# Stepwise mutation of a nanobody against the copper chaperone PCu(A)C

The target was the copper chaperone PCu(A)C from Chromatiaceae, possibly a single domain of it.

Target sequence: MVSSDAAAADAATELDIATPYARAVPAGTPHSAAFMSITNQGTADRALVAATSPVAEAVELHTHQRDAGIMRMRQVERIELPAGTTVALAPGGLHLMLIGLSGALEADTTLPLTLTLDDGSQLELSVPVAAPVTGGSSPSAQ

Starting nanobody, numbered sequentially along the chain: EVQLVESGGGLVQAGGSLRLSCVASGIEQVPDFMAWYRQPPGNERDWVATILGVKLYYADSVKGRFTVSRDNAKNTLYLQMNSLEPEDTATYYCWDTDRPIWGQGTLVTVSS

Here is the predicted structure of the unmutated complex.
């Protein structure tokens, strides 16, 4: 018998995570953000419903929404991952907020992060912490 | 191009109040995820407060004395500083975490 019916795969096994990173922030800062591209390689629509990290008190799912012409950052309960698509978690869009960091997020380190999908399956990541960028340097003369 | 400009600093006696402003230019509205930092003379920058949408977070050293608010019509983030102490003396910076960018800073001096 040719088995054509595979057991339904966990959502986590169908996802491809690309370019994950967390933002390094100045010392003593208890908040940061994490970003990534998530490709759903499966045939079923999925969703990211939770995230956790042992170095944060909470990780929240956020989006920017236009509401009456104003862009607002808003916590959401889920991030939809339609079958066969790539969803970007990027600055100015969907993202993960790290709340209550227990220690510094230093450049060139990694951040453990666990994603929970709508079927309860989990995907564990070791997320690089990006080097700090001093964009918008003070125009004051030195 | 996006720029942040802090203002409202100055010399104030201990127990006094100041209101700092951070005006965002080159963008239609002040970002939802912003923070205030301060750099005391001869020291590194320390986190003071964060606004994240409607949520506000404060360093323990300023809780109950400092308040962050936002005026989207003016593209401005505020830091209301009350019950100022000499230890609050620093250059205060606003920070847009999304780009990221710093403002130029505004000096606050609290005399004893």
């Amino acid at each position: 018998m040719v088995s054509s019916d595979a057991a339904a795969a966990d959502a986590a096994t169908e996802l491809d995570i690309a370019t994950p990173y967390a933002r390094a922030v100045p010392a003593g800062t208890p908040h940061s953000a994490a970003f990534m591209s998530i490709t759903n390689q499966g045939t079923a629509d999925r969703a990211l419903v939770a995230a956790t990290s042992p170095v944060a008190e909470a990780v929240e799912l956020h989006t920017h929404q236009r509401d009456a012409g104003i862009m607002r950052m808003r916590q959401v309960e889920r991030i939809e991952l339609p079958a066969g698509t790539t969803v970007a978690l990027a600055p100015g869009g969907l993202h993960l907020m790290l709340i209550g960091l227990s220690g510094a997020l230093e450049a060139d380190t990694t951040l453990p992060l666990t994603l929970t999908l709508d079927d309860g399956s989990q995907l564990e990541l070791s997320v690089p912490v990006a080097a700090p960028v001093t964009g918008g340097s003070s125009p004051s003369a030195q | 191009e996006v720029q942040l400009v802090e203002s409202g600093g100055g010399l104030v006696q201990a127990g006094g109040s100041l209101r700092l402003s951070c005006v965002a230019s080159g963008i239609e509205q002040v970002p939802d995820f912003m923070a205030w930092y301060r750099q005391p003379p001869g020291n590194e920058r320390d986190w003071v407060a964060t606004i994240l949408g409607v949520k506000l977070y404060y360093a323990d050293s300023v809780k109950g004395r400092f308040t962050v608010s936002r005026d989207n019509a003016k593209n401005t983030l505020y830091l209301q500083m009350n019950s100022l102490e000499p230890e609050d003396t620093a250059t205060y910076y606003c920070w847009d975490t999304d780009r990221p960018i710093w403002g130029q800073g505004t000096l606050v001096t609290v005399s004893s």

All structures and binding effects described here were computed, and none should be taken as an experimental measurement.

## 1. T50P+L52M+D98Y

T50P+L52M+D98Y greatly reduced predicted binding relative to the starting design. In CDR2, T50 had hydrogen-bonded to target H31, and L52 had packed against target M73 and M97. In CDR3, D98 had hydrogen-bonded through its backbone to target R23. The mutant could not be placed reliably on the target. Proline lacks the threonine hydroxyl and can distort a strand, but its effect was not separable from the others. The starting design remained the parent for the next step.

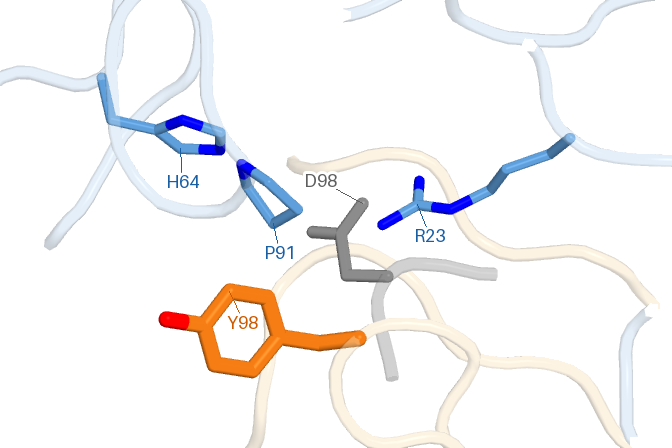
D98Y near target R23, H64 and P91, with the old side chain in gray, the new one in orange and target residues in blue. Throughout, dashed lines are the polar contacts of just the one model drawn; the description keeps to bonds found in a majority of the models.

## 2. P100L

P100L scored below the parent and was dropped. P100, in CDR3, had rested against target V133, whereas the leucine variant had no dependable binding geometry. Since leucine is also nonpolar, its larger size or the loss of proline's backbone constraint may have been responsible.

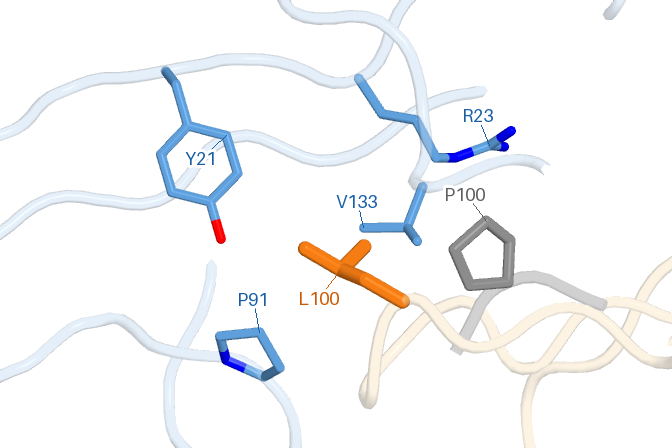
P100L with target Y21, R23, P91 and V133.

## 3. L52D

L52D was expected to reduce affinity and was not retained. The leucine had lain against target M73 and M97, and with aspartate the complex became uncertain. Methionines offer a nonpolar surface, where a carboxylate would probably shed water without finding a compensating partner.

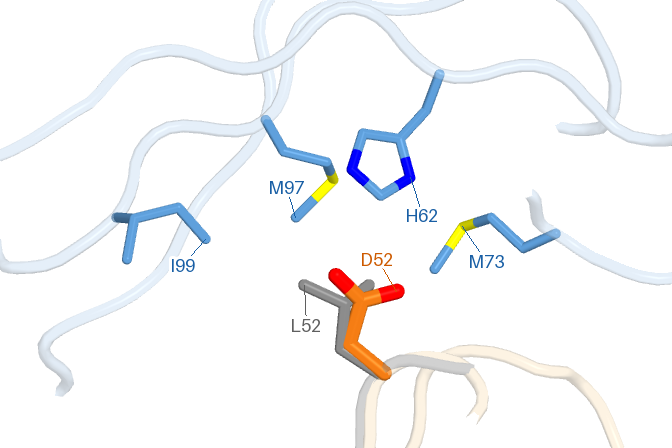
L52D, laid onto the parent's pose, with target H62, M73, M97 and I99.

## 4. D32E+Y57R

The predicted effect of D32E+Y57R was negative, and the parent was kept. D32, in CDR1, had packed against target R72 and M73 and hydrogen-bonded to the M73 backbone. Y57, in CDR2, had contacted target H31. No well-defined complex emerged for the mutant. The longer glutamate might have misplaced the hydrogen bond, or arginine might have substituted poorly for an aromatic ring.

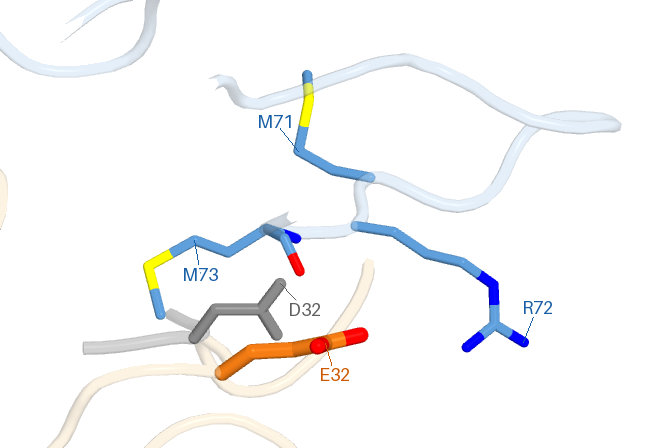
D32E with target M71, R72 and M73.

## 5. D98L

D98L greatly improved predicted binding and became the parent. The leucine kept the backbone hydrogen bond to target R23 and added packing against target F35. Nearby, binder W95 gained contact with target P26. Because the hydrogen bond came from the main chain, the side chain could change without sacrificing it. A nonpolar group probably suited the phenylalanine ring much better than a carboxylate had.

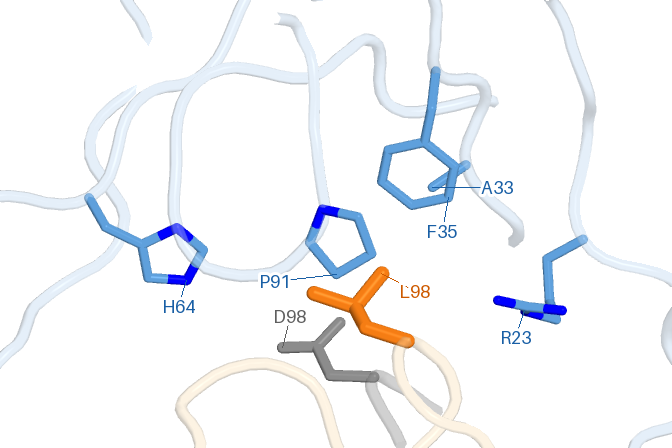
D98L with target R23, A33, F35, H64 and P91.

## 6. F33R+L98Y

F33R+L98Y was far inferior by the score and was discarded. In the parent, F33 of CDR1 lay against target H31, S32, M73 and M97, while L98 covered target F35. The mutant's position on the target was unresolved. A charge beside the methionines and a bulkier ring at binder position 98 were both plausible causes.

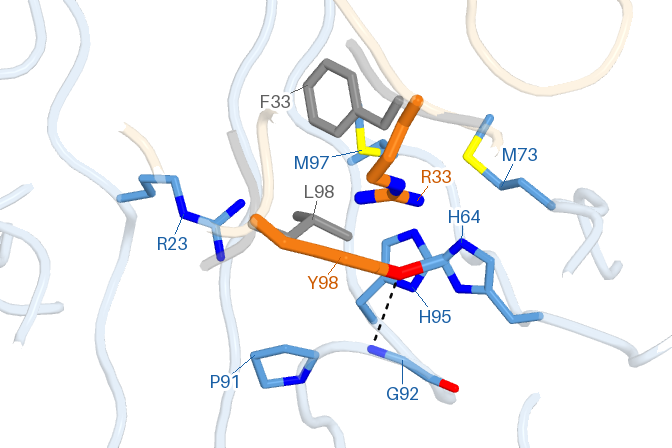
L98Y and F33R with target R23, H64, M73, P91, G92, H95 and M97.

## 7. D32Y+Y57F+P100E

D32Y+Y57F+P100E scored far below the parent, which was retained. By this stage D32 formed a salt bridge with target R72 in addition to its hydrogen bond to the M73 backbone. Binder Y57 contacted target H31, and P100 contacted target R23 and V133. The triple mutant yielded no trustworthy pose. Tyrosine could not have reproduced the salt bridge, although that need not have been the only cost.

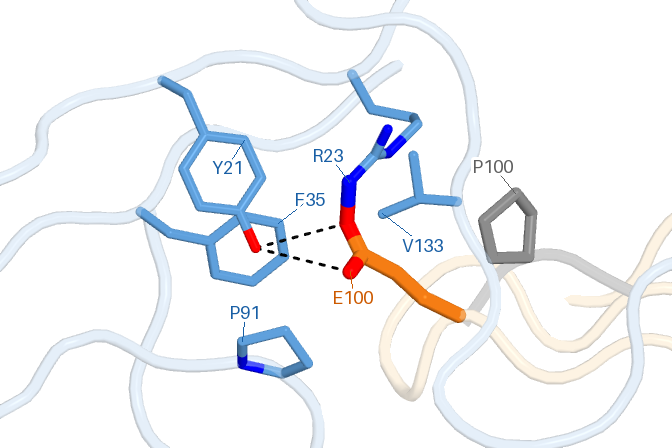
P100E with target Y21, R23, F35, P91 and V133.

## 8. L52N+L98A

Predicted binding was sharply reduced by L52N+L98A, and neither mutation was kept. The pair removed one leucine from target M73 and M97 and another from target F35, leaving no convincing docked arrangement. Asparagine is polar and alanine is short, so both nonpolar patches may have been poorly covered.

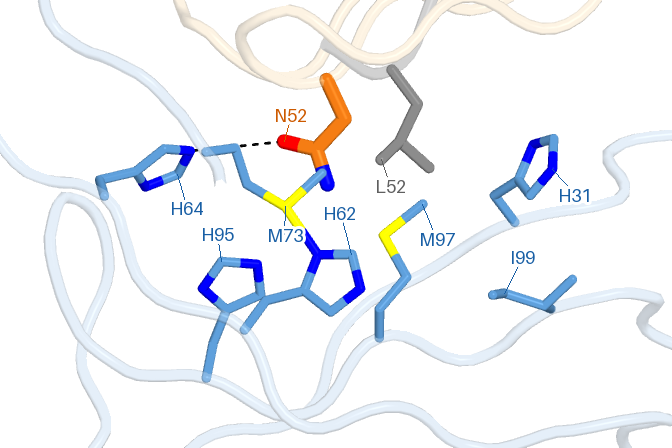
L52N with target H31, H62, H64, M73, H95, M97 and I99.

## 9. D32V+P100L

D32V+P100L had a strongly negative predicted effect and was rejected. Valine could supply neither the aspartate's salt bridge to target R72 nor its hydrogen bond to the M73 backbone. Leucine replaced the proline beside target R23 and V133, and the resulting complex was too uncertain to interpret. P100L had already been unfavorable alone in step 2, so the loss could not be assigned simply to D32V.

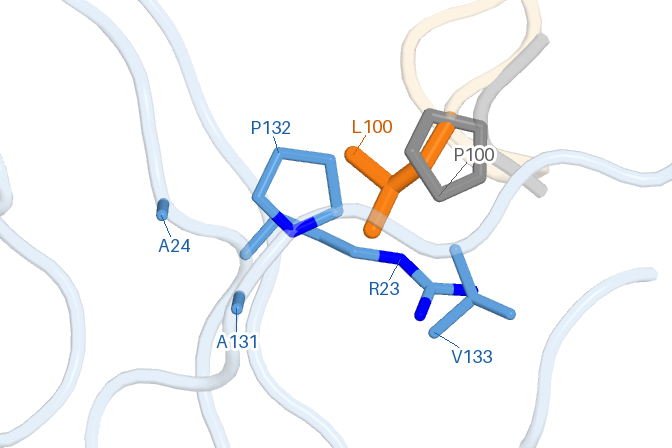
P100L with target R23, A24, A131, P132 and V133.

## 10. F33N

F33N was expected to reduce affinity substantially, and the parent stood. The phenylalanine had spanned target H31, S32, M73 and M97, but asparagine reached only M73. The nanobody shifted, bringing its L52 against target H31 and taking its W95 and W102 away from target P26. This single mutation suggested that the aromatic ring both covered a largely nonpolar patch and helped set the orientation of the whole binder.

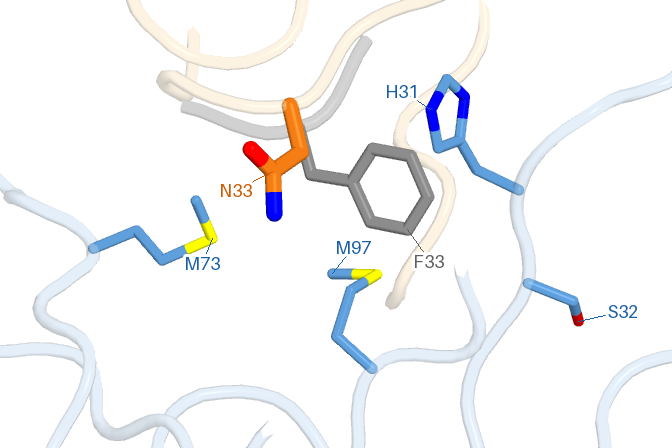
F33N with target H31, S32, M73 and M97.

## 11. R99F

R99F was inferior by the score and was not carried forward. R99, in CDR3, had made a backbone hydrogen bond to target R23, whereas phenylalanine packed against target P91 and G92 without that bond. Accommodating the ring may have moved the loop backbone, with the new packing failing to repay the loss.

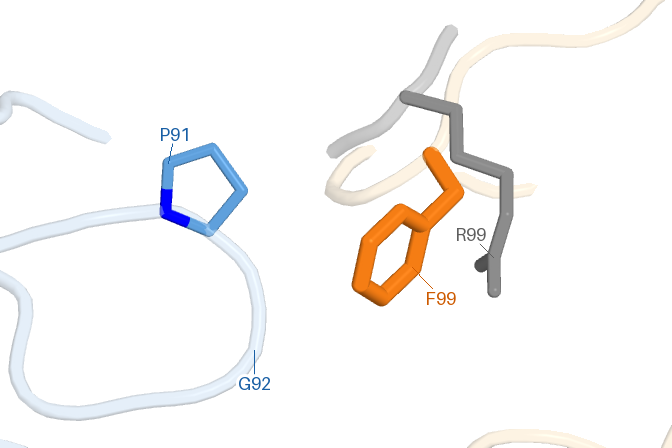
R99F with target P91 and G92.

## 12. E28Q+K55R

E28Q+K55R scored above the parent and replaced it. In CDR2, K55 had only grazed target E60 and Q75 in the parent, whereas arginine formed a salt bridge with E60. In CDR1, E28 gave up a salt bridge with target R66, and the glutamine found no persistent partner. Arginine's reach and broad guanidinium group offered a plausible explanation, but neither mutation was tested alone.

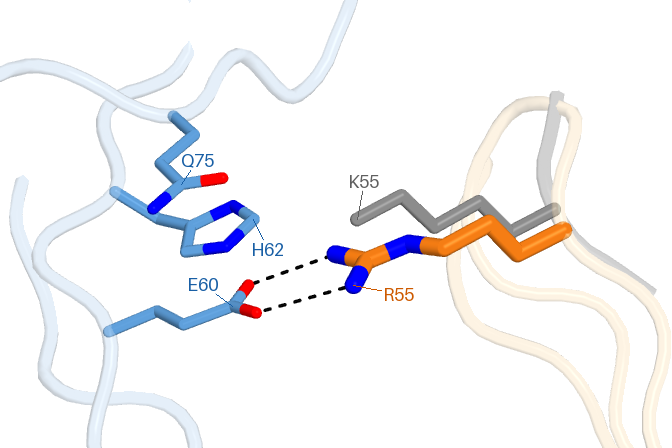
K55R with target E60, H62 and Q75.

## 13. F33G+L98V+P100G

F33G+L98V+P100G markedly reduced predicted binding and was dropped. G33 retained only a marginal contact with target M73. V98 preserved the leucine's bond to target R23 and packing on F35 and H95, and also reached P91. G100 exchanged packing on target R23 and P132 for a main-chain hydrogen bond with V133.

The pose changed, with binder W95 moving from target V25 and P26 to R23, binder L52 meeting target H31, and binder T97 losing its backbone bond to target R23. Removal of the F33 ring was a likely contributor, given step 10.

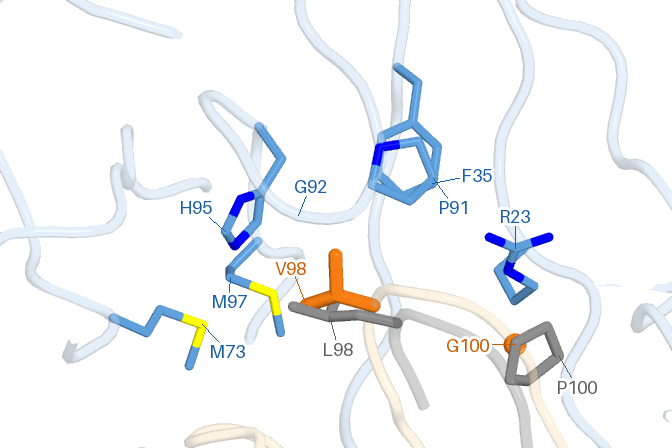
L98V and P100G with target R23, F35, M73, P91, G92, H95 and M97.

## 14. D32S+L98W

D32S+L98W scored well below the parent and was discarded. Serine still touched target M73 but lost both the hydrogen bond to its backbone and the salt bridge with target R72. Tryptophan lay against target H64, M73, P91 and H95, without the leucine's F35 contact or backbone bond to R23. A potentially repulsive approach between binder R70 and target R72 also disappeared. That relief and the broader tryptophan packing apparently did not offset the lost interactions.

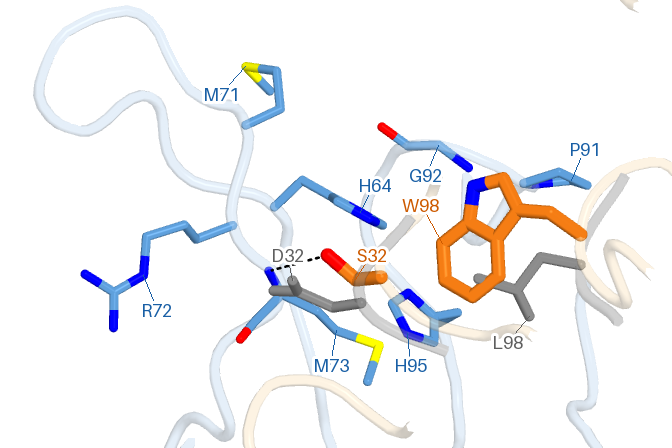
L98W and D32S with target H64, M71, R72, M73, P91, G92 and H95.

## 15. F33A+L56T+P100D

The predicted effect of F33A+L56T+P100D was negative, so the parent was unchanged. Of the phenylalanine's partners, alanine kept only target M73. Binder position 56, in CDR2, made no lasting contact with either side chain. D100 maintained packing on target R23 and P132 and added contact with V133, including a hydrogen bond to its backbone.

As the binder reoriented, its R45, L52 and W95 met target P139, H31 and R23, respectively, and its R70 moved away from target R72. Binder T50 lost its bond to target H31, and W95 left target P26. The result again fitted a need for F33 and did not establish the effect of P100D.

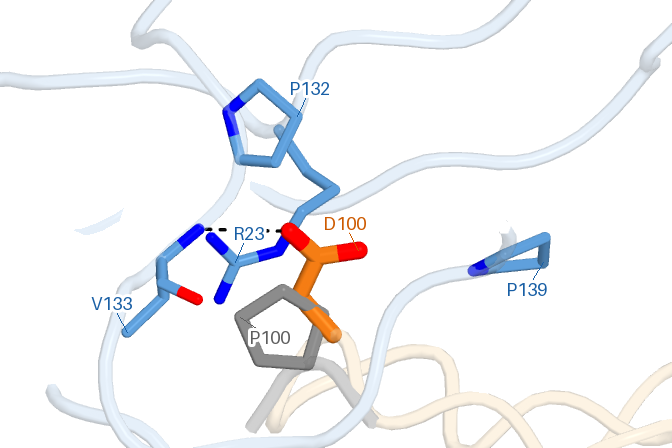
P100D with target R23, P132, V133 and P139.

## 16. P100H

P100H was expected to reduce affinity and was not adopted. Histidine packed against target R23 and P132, just as proline had, so the contacts did not explain the decline.

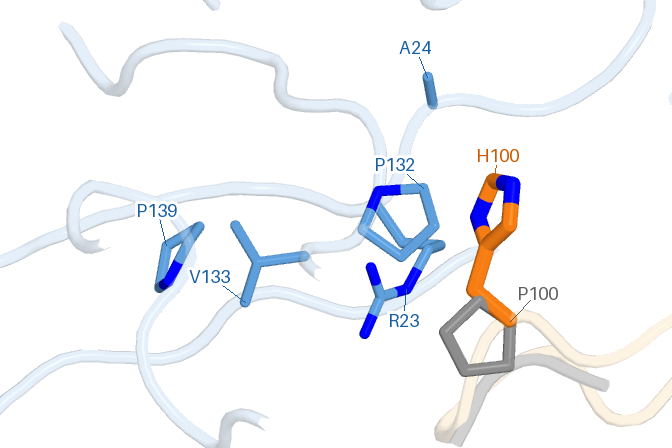
P100H with target R23, A24, P132, V133 and P139.

## 17. G53L+W95N+P100D

G53L+W95N+P100D improved predicted binding, and all three mutations were kept. In CDR2, L53 added packing against target M73 where glycine had made no stable contact. In CDR3, N95 relinquished the tryptophan's packing on target V25 and P26, while D100 kept the proline's partners, target R23 and P132.

The pose shifted, bringing framework residues R45 and W102 against target P139 and giving W102 a backbone hydrogen bond to target S137. Binder D32 lost packing on target R72, although their salt bridge persisted. Binder F33 left target S32, and T50 no longer bonded to target H31. Better coverage of M73 and the new framework contacts may have outweighed these losses, but no single mutation could be credited.

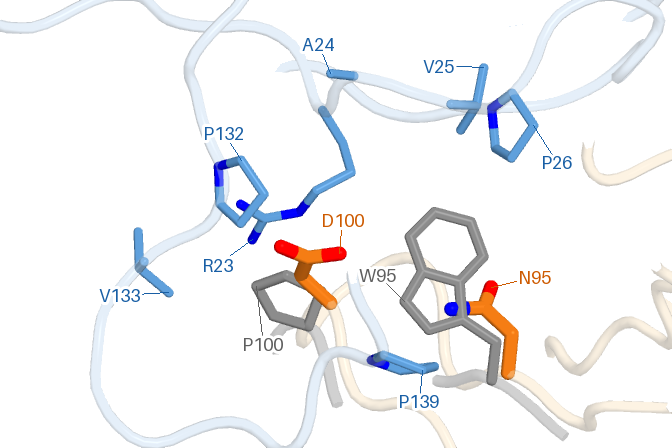
P100D and W95N with target R23, A24, V25, P26, P132, V133 and P139.

## Final design and target preferences

The best design came from step 17 and carried E28Q+G53L+K55R+W95N+D98L+P100D. It scored far above the starting nanobody, and its interface was modelled with confidence.

Final sequence: EVQLVESGGGLVQAGGSLRLSCVASGIQQVPDFMAWYRQPPGNERDWVATILLVRLYYADSVKGRFTVSRDNAKNTLYLQMNSLEPEDTATYYCNDTLRDIWGQGTLVTVSS

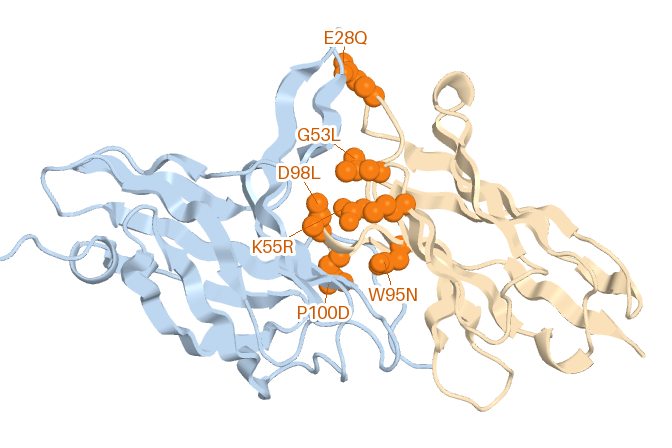
The final complex, with the target in pale blue, the binder in pale orange and side chains that differ from the start as orange spheres.

The predictions favored nonpolar coverage of two target patches. At target M73 and M97, they favored an aromatic residue at binder position 33, which also reached target H31, and leucine at 52. Binder L53 extended this coverage, although its benefit was not isolated. At target F35 and H95, they favored leucine at binder position 98, the clearest single gain, with the backbones of binder T97 and L98 bonded to target R23.

Around these patches, the favored design paired binder D32 with target R72 and the M73 backbone, and binder R55 with target E60. The evidence for both came from combined mutations. Aromatic binder residues supplied further packing, with Y57 on target H31 and Y37, W47 and W102 along the target loop containing P26, T29 and P30. Binder R45, Y93 and W102 also met target P139, in a terminal segment that may be flexible.

The predictions disfavored small or polar replacements for binder F33 and L52, phenylalanine at 99, and leucine or histidine at 100, where proline and aspartate both appeared in retained designs. Every variant that replaced binder D32 or put an aromatic residue at 98 also scored lower, though always alongside other mutations.